Editing a nanobody against a phage gp6-like head-tail connector protein

The target is a phage gp6-like head-tail connector protein from Bacillales: MNSDIITDELLEEFKDRMKISHSAEDESLKKLLFESYEELQDMCGEFSLETSVTGKGLVMERSRYVYNDATEFFEANFKTALMRLGFKNYLATRGISDGGEEV

The starting nanobody, numbered sequentially along the chain: QVQLQESGGGLVQAGGSLRLSCAASGSISSDNFMGWYRQAPGKQRELVAAILSDGNSSYANSVKGRFTISRDNAANTVYLQMNSLKPEDTAVYYCNVVDVINGRFEQSYWGQGTQVTVSS

This is the structural model for those sequences.
Amino acid sequence: MNSDIITDELLEEFKDRMKISHSAEDESLKKLLFESYEELQDMCGEFSLETSVTGKGLVMERSRYVYNDATEFFEANFKTALMRLGFKNYLATRGISDGGEEV
Amino acid sequence: QVQLQESGGGLVQAGGSLRLSCAASGSISSDNFMGWYRQAPGKQRELVAAILSDGNSSYANSVKGRFTISRDNAANTVYLQMNSLKPEDTAVYYCNVVDVINGRFEQSYWGQGTQVTVSS
Repeated sequence: MNSDIITDELLEEFKDRMKISHSAEDESLKKLLFESYEELQDMCGEFSLETSVTGKGLVMERSRYVYNDATEFFEANFKTALMRLGFKNYLATRGISDGGEEV
Repeated sequence: QVQLQESGGGLVQAGGSLRLSCAASGSISSDNFMGWYRQAPGKQRELVAAILSDGNSSYANSVKGRFTISRDNAANTVYLQMNSLKPEDTAVYYCNVVDVINGRFEQSYWGQGTQVTVSS
């Protein structure tokens, strides 16, 4: 069902963001987070939840939209962030880390 | 559907400067990124610098501090200012545009290339 990629730490961070204080939905929330991660990698290229702050944030935002039955609005509302994540991941596959700074 | 025309290449002595330009014509979304690649003889094509439509840019380590990428969104034109040129910068430089729709990379377009030769 879920992979080992969705850690308990990530789940608890998401629950805090959602203001969920119980464990009744923990398995379904992990599945939601995993599905969001897979979808974002399909859209924006592969990234690590452990190292991509932007990618992790978008996984949680997509999951929030899906949880609230608002999935159809996610891509339009996060268009710029998705574009930037895809750009960063594209650069990484070409051996360029995002420095952002010019000399 | 989209055509890219590079210009500004040529022969320059080491330590010199060149400015490359690439104009995109045709139907392209306002969300895109543009980049410069280069290919030296016998080597694989490598990304040199890229710039997103919002101005966010990145550079290969080998050119940081010497090259500057910039863009004019109204003209759909990307520039590469190349300073402190070295013989190892000698290559054909290619312009690339990647069209982005709703955060998803859609299509990639390439120019025909412009030669840069740096003599020692």

Every structure and effect described here comes from computational prediction, and no binding was measured.

1. The first variant, p.Leu52Val/p.Arg104Met, is predicted to weaken binding greatly. In the parent sequence, CDR2's Leu52 rests against target Met83, Arg84 and Phe87, while CDR3's Arg104 forms salt bridges with target Glu39 and Asp42. Valine has less reach and methionine has no charge, so either could matter. The variant has no reliably modelled binding position.

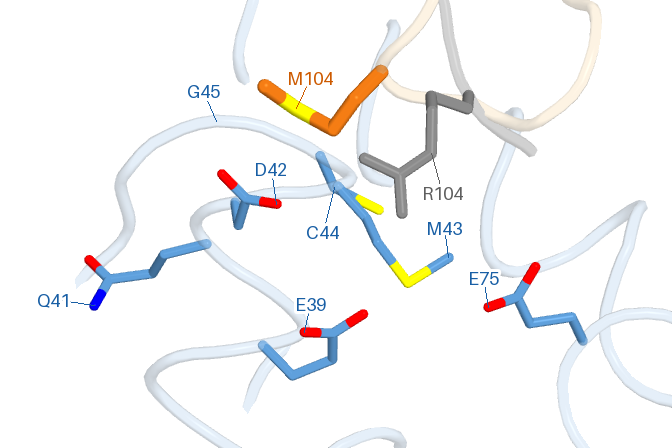
The p.Arg104Met edit overlaid on the earlier pose near target Glu39, Asp42 and Met43, with the old side chain gray, the new one orange and target residues blue. Throughout, dashed lines are the polar contacts of just the one model drawn; the discussion ignores those that don't recur across predictions.

2. With p.Asp31Lys/p.Phe105Leu, predicted affinity is about the same. CDR1's residue 31 gives up its salt bridge to target Lys79 but still touches Met83. In CDR3, Phe105 lay against target Gly86 and Tyr90; leucine contacts Cys44 and Gly86 and makes a backbone hydrogen bond with Met43. These new contacts may offset the losses.

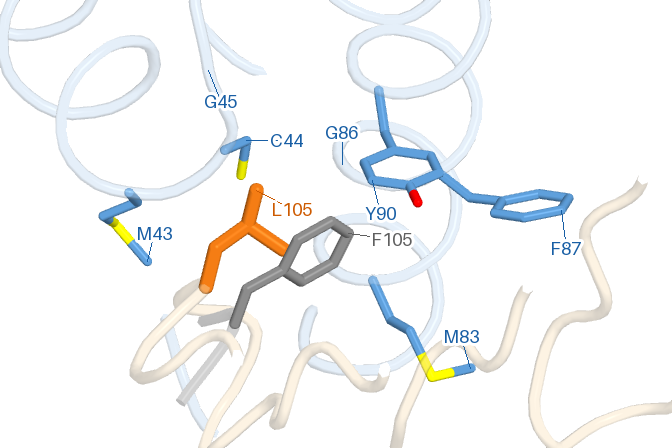
The p.Phe105Leu edit among target Met43, Cys44, Gly86 and Tyr90.

3. Predicted affinity also holds steady with p.Asp31Ile/p.Phe33Ile. Ile31 keeps the contact with target Met83 without the salt bridge, and Ile33, also in CDR1, meets target Phe87 and Tyr90 as phenylalanine did. This aromatic patch apparently accepts an aliphatic partner.

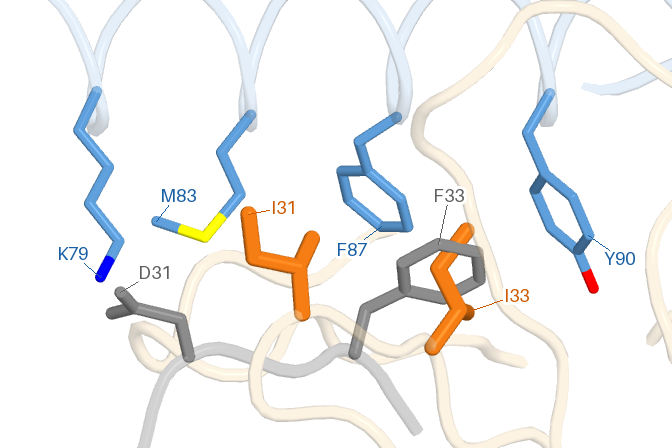
The p.Asp31Ile/p.Phe33Ile edits beside target Lys79, Met83, Phe87 and Tyr90.

4. The single edit p.Ser57Gly is expected to leave affinity essentially unchanged. Ser57 in CDR2 only grazes target Asp98, and glycine makes no lasting contact, so there seems little to lose.

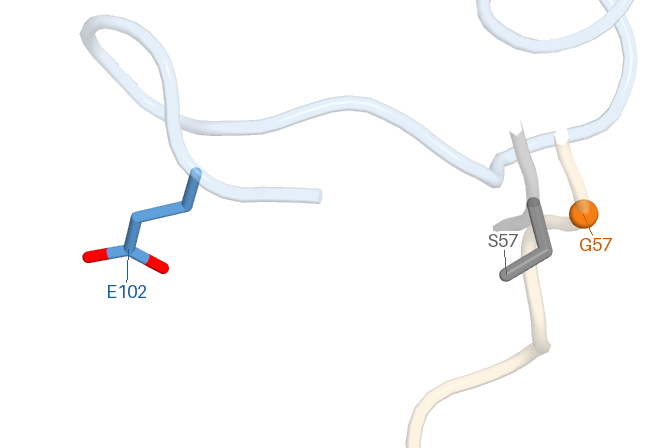
The p.Ser57Gly edit with target Glu102.

5. The p.Leu52Val/p.Asp54Glu variant is predicted to impair binding. Both edits look conservative, but they shorten the binder's contact with target Met83, Arg84 and Phe87 and lengthen the CDR2 acid that pairs with Arg84. No dependable pose emerges, and the two effects cannot be separated.

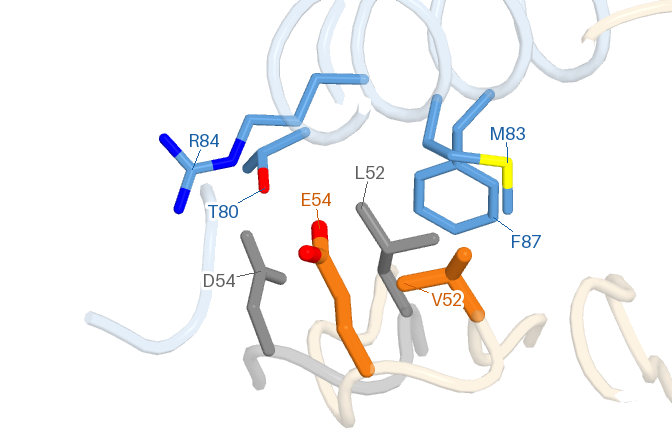
The p.Leu52Val/p.Asp54Glu edits near target Met83, Arg84 and Phe87.

6. Predicted affinity decreases with p.Leu52Val/p.Ser58Lys. In the parent sequence, CDR2's Ser58 touches target Leu91 and hydrogen-bonds to Asp98; lysine is far longer and charged. Again the pose is uncertain. Val52 is common to all the variants so far that lack a clear pose, which makes it a suspect, though it is never tested alone.

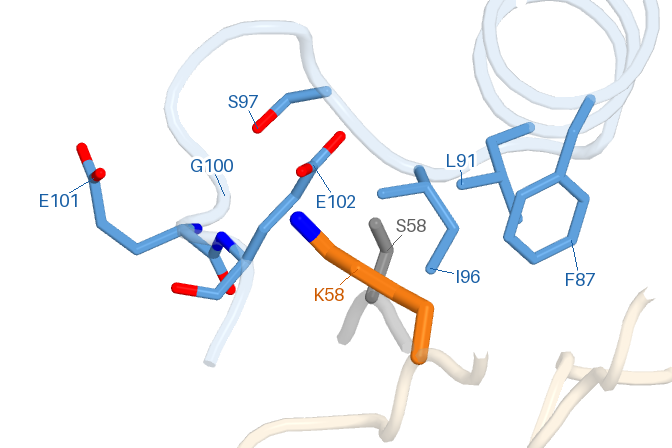
The p.Ser58Lys edit near target Phe87, Leu91 and Ile96.

7. On its own, p.Leu52Phe is expected to reduce affinity. Phenylalanine keeps the contact with target Met83 but loses Arg84 and Phe87. The nanobody shifts, and its framework residue Tyr37 loses hydrogen bonds to target Tyr90 and Arg94. Together with the valine variants, this suggests that the site suits leucine's particular size and shape.

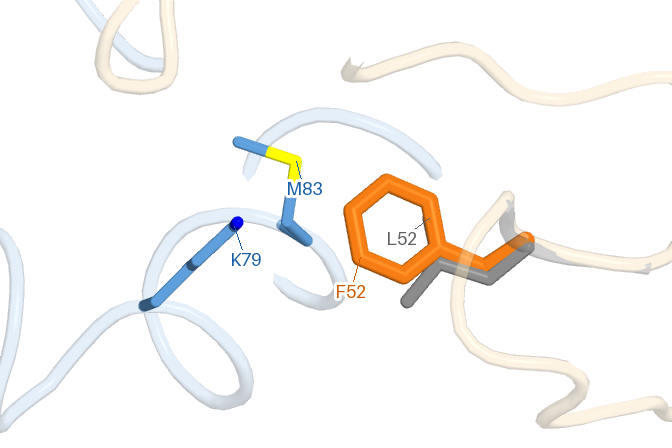
The p.Leu52Phe edit by target Lys79 and Met83, with the old binder overlaid on the new pose.

8. The p.Phe33Ile/p.Gly103Phe variant is predicted to strengthen binding. Ile33 retains the contacts with target Phe87 and Tyr90. In CDR3, Gly103 only brushed the target, whereas phenylalanine settles against Met43, Glu75, Lys79, Leu82 and Met83. Covering this largely nonpolar surface is a plausible source of the gain, although neither edit is isolated. Both enter the parent sequence.

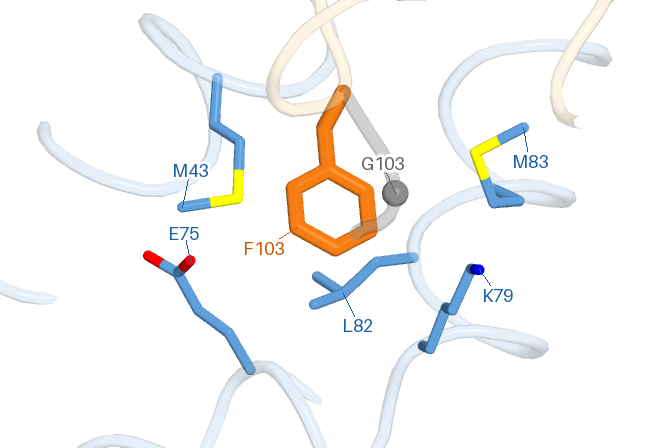
The p.Gly103Phe edit among target Met43, Glu75, Lys79, Leu82 and Met83.

9. Next, p.Ala50Val/p.Ser58Phe is predicted to weaken binding. Both edits enlarge CDR2 side chains. Val50 still touches target Phe87, but residue 58 moves from target Leu91 to Arg84 as the pose shifts. Binder Ile33 and Tyr37 lose their packing and hydrogen bond, respectively, with target Tyr90. The added bulk may not fit the original arrangement.

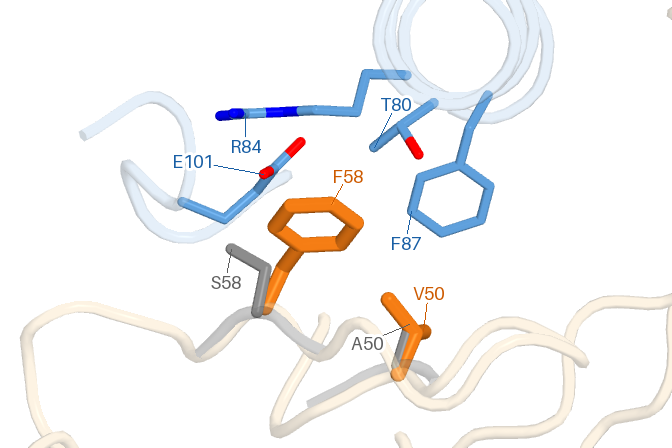
The p.Ala50Val/p.Ser58Phe edits near target Arg84 and Phe87, with the old binder overlaid on the new pose.

10. For p.Phe103Lys/p.Arg104Pro, predicted affinity barely changes. Lys103 gives up phenylalanine's broad packing, and Pro104 trades a salt bridge with target Asp42 for contact with Met43 and Cys44. The pose moves, bringing binder Ile101 onto target Leu82 and Met83. CDR3 may be covering the same nonpolar surface with a different residue. The parent sequence stays as it is.

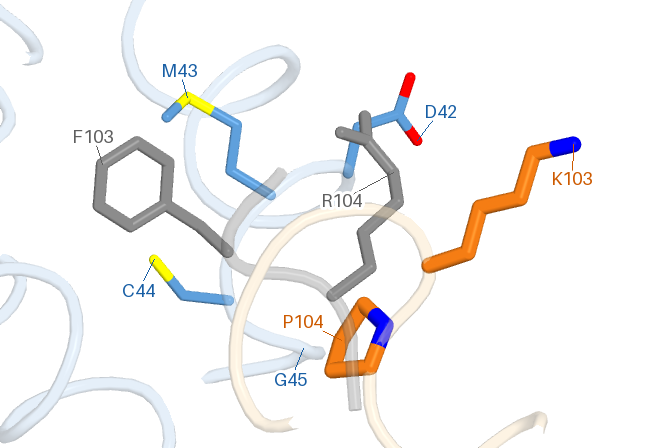
The p.Phe103Lys/p.Arg104Pro edits near target Asp42, Met43 and Cys44, with the old binder overlaid on the new pose.

11. The edit p.Ser58Gly is expected to enhance affinity. Serine sat against target Leu91, while glycine only skims Phe87, Leu91 and Ile96. No added contact explains the gain. Removing the side chain might relieve crowding or free the backbone, which would fit the poorer predictions for variants carrying lysine or phenylalanine here. Gly58 joins the parent sequence.

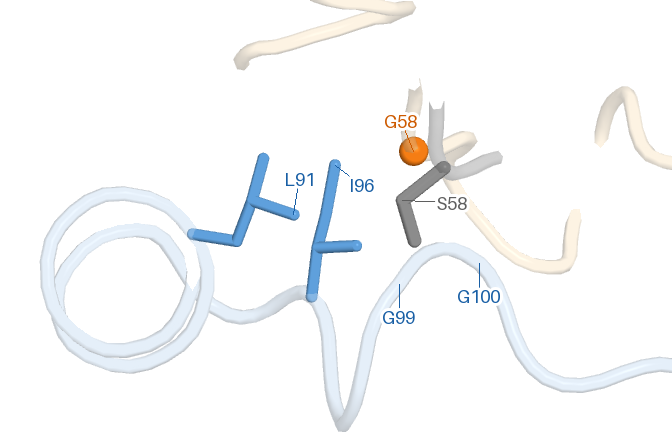
The p.Ser58Gly edit near target Leu91 and Ile96.

12. With p.Asp31Glu/p.Asn56Ser, predicted affinity stays level. Glu31 preserves the salt bridge to target Lys79 and the contact with Met83. In CDR2, Ser56 touches target Phe87 as asparagine did and adds a hydrogen bond to Arg84. Meanwhile binder Arg104 loses its salt bridge to target Glu39, so gains and losses may cancel.

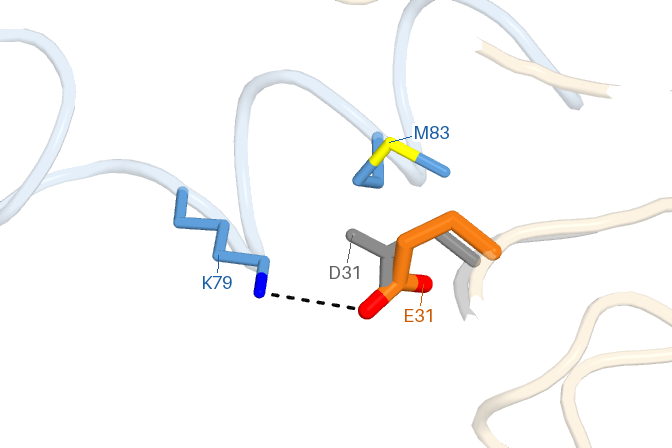
The p.Asp31Glu edit beside target Lys79 and Met83.

13. The p.Ser57Thr variant is predicted to bind about as well as the parent sequence. Serine lightly touches target Phe87, and threonine adds only a glancing contact with Leu91. Like the earlier glycine, it suggests that this peripheral position tolerates small residues.

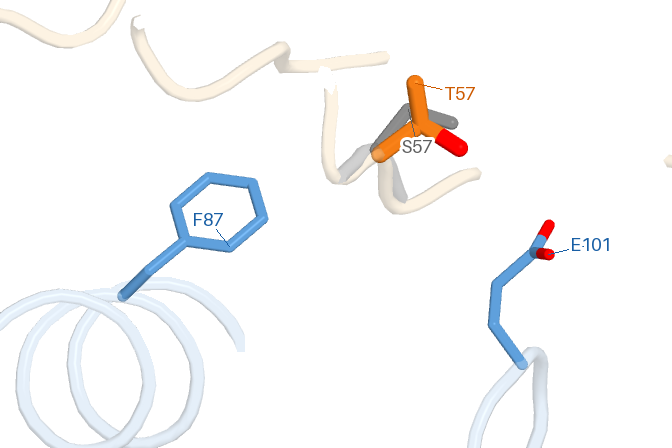
The p.Ser57Thr edit with target Phe87 and Glu101.

14. Predicted affinity decreases for p.Ser57Gly/p.Gly58Phe. Gly57 hardly meets the target, while Phe58 presses on target Arg84, Phe87 and Glu101. As in variant 9, the nanobody shifts, and its Ile33 and Tyr37 lose their interactions with target Tyr90. Since Gly57 alone was neutral in the starting design, the large ring is the likelier cause.

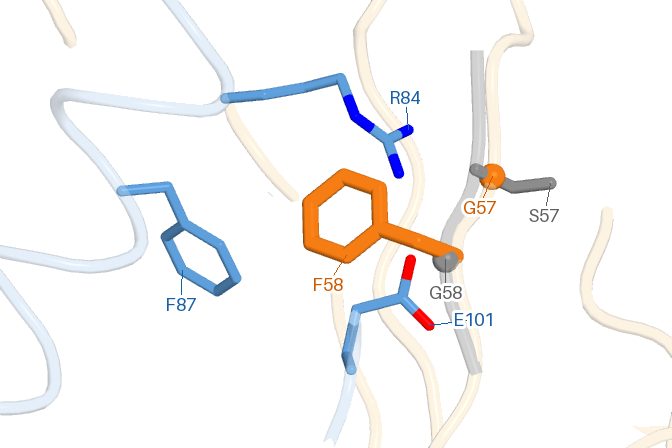
The p.Ser57Gly/p.Gly58Phe edits near target Arg84, Phe87 and Glu101, with the old binder overlaid on the new pose.

15. The pair p.Ile33Leu/p.Asp54Asn is predicted to impair binding. Leu33 still meets target Phe87 and Tyr90. Neutral Asn54, however, loses the salt bridge to target Arg84 and finds no stable replacement, and binder Leu52 also loses touch with that arginine. The missing charge is a reasonable explanation, though Leu33 may contribute.

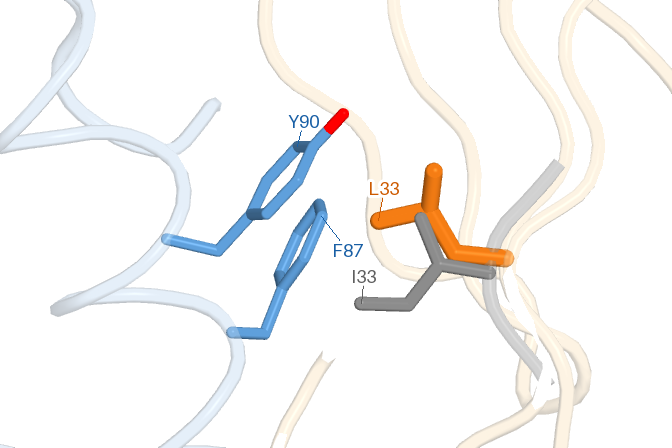
The p.Ile33Leu edit against target Phe87 and Tyr90.

16. The CDR3 edits p.Phe105Arg/p.Glu106Ile are expected to have little effect on affinity. Arginine's long side chain keeps phenylalanine's contact with target Tyr90 and adds a hydrogen bond to the backbone of Gly86. Residue 106 has no persistent target contact before or after. The extra bond brings no evident net benefit in this pairing.

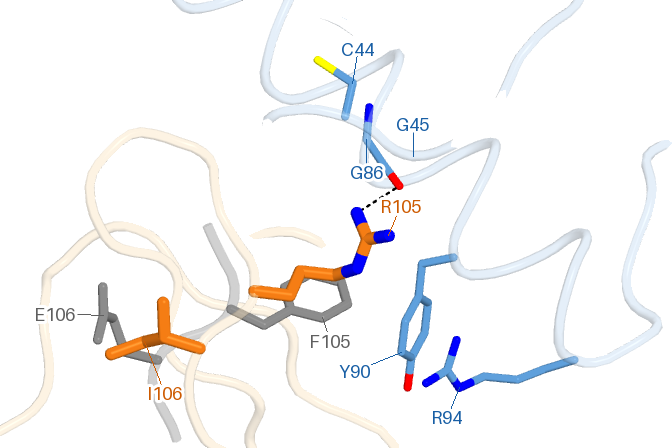
The p.Phe105Arg/p.Glu106Ile edits with target Gly86, Tyr90 and Arg94.

17. The p.Phe105Arg/p.Gln107Gly variant is predicted to improve binding. Arg105 again lies on target Tyr90 and hydrogen-bonds to the Gly86 backbone, while CDR3 residue 107 stays clear of the target as either glutamine or glycine. Contacts do not explain the difference from variant 16; Gly107 might help the loop adopt its bound shape, or Ile106 might have masked a benefit. Both edits are kept.

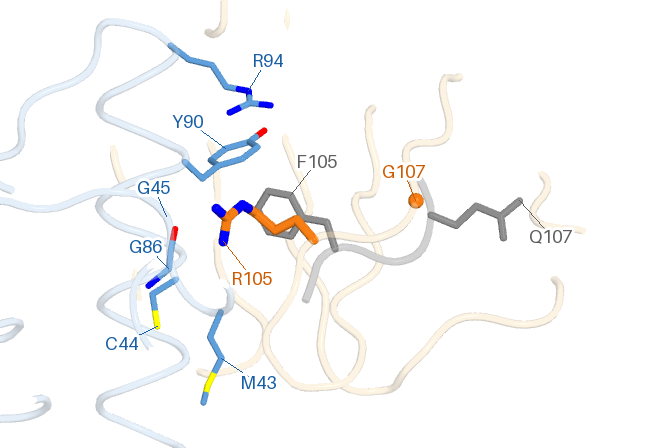
The p.Phe105Arg/p.Gln107Gly edits with target Met43, Gly86 and Tyr90.

The best design overall carries p.Phe33Ile/p.Ser58Gly/p.Gly103Phe/p.Phe105Arg/p.Gln107Gly. Its interface is modelled with confidence, and its predicted affinity is much higher than that of the starting nanobody.

Its sequence is: QVQLQESGGGLVQAGGSLRLSCAASGSISSDNIMGWYRQAPGKQRELVAAILSDGNSGYANSVKGRFTISRDNAANTVYLQMNSLKPEDTAVYYCNVVDVINFRREGSYWGQGTQVTVSS

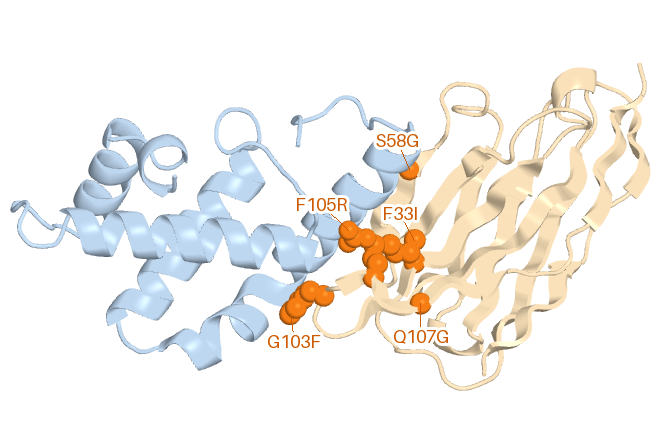
The whole final complex, with the target pale blue, the binder pale orange and side chains that differ from the start as orange spheres.

The predictions favor a binder that covers the target's helical face around Met83, Phe87 and Tyr90 with well-fitted nonpolar side chains: leucine at binder position 52, isoleucine or phenylalanine at 33, and the small Ala50. Phe103 extends that cover toward target Met43 and Leu82, though a rearranged CDR3 can do comparably without it. In the framework, Leu47 packs against target Tyr90, Arg94 and Ile96, and Tyr37 hydrogen-bonds to Tyr90 and Arg94.

Among the charged contacts, the predictions most support keeping binder Asp54 opposite target Arg84. Binder Asp31 pairs with target Lys79, and binder Arg104 with target Glu39 and Asp42, but some variants do without these salt bridges at no net predicted cost. Arg105 suits target Tyr90 and the Gly86 backbone, with a predicted gain seen only alongside Gly107.

At binder position 58, the predictions favor glycine. They argue against bulky residues there, against replacing Leu52 with valine or phenylalanine, and against added bulk in CDR2 that shifts the nanobody and breaks the hydrogen bond between its Tyr37 and target Tyr90.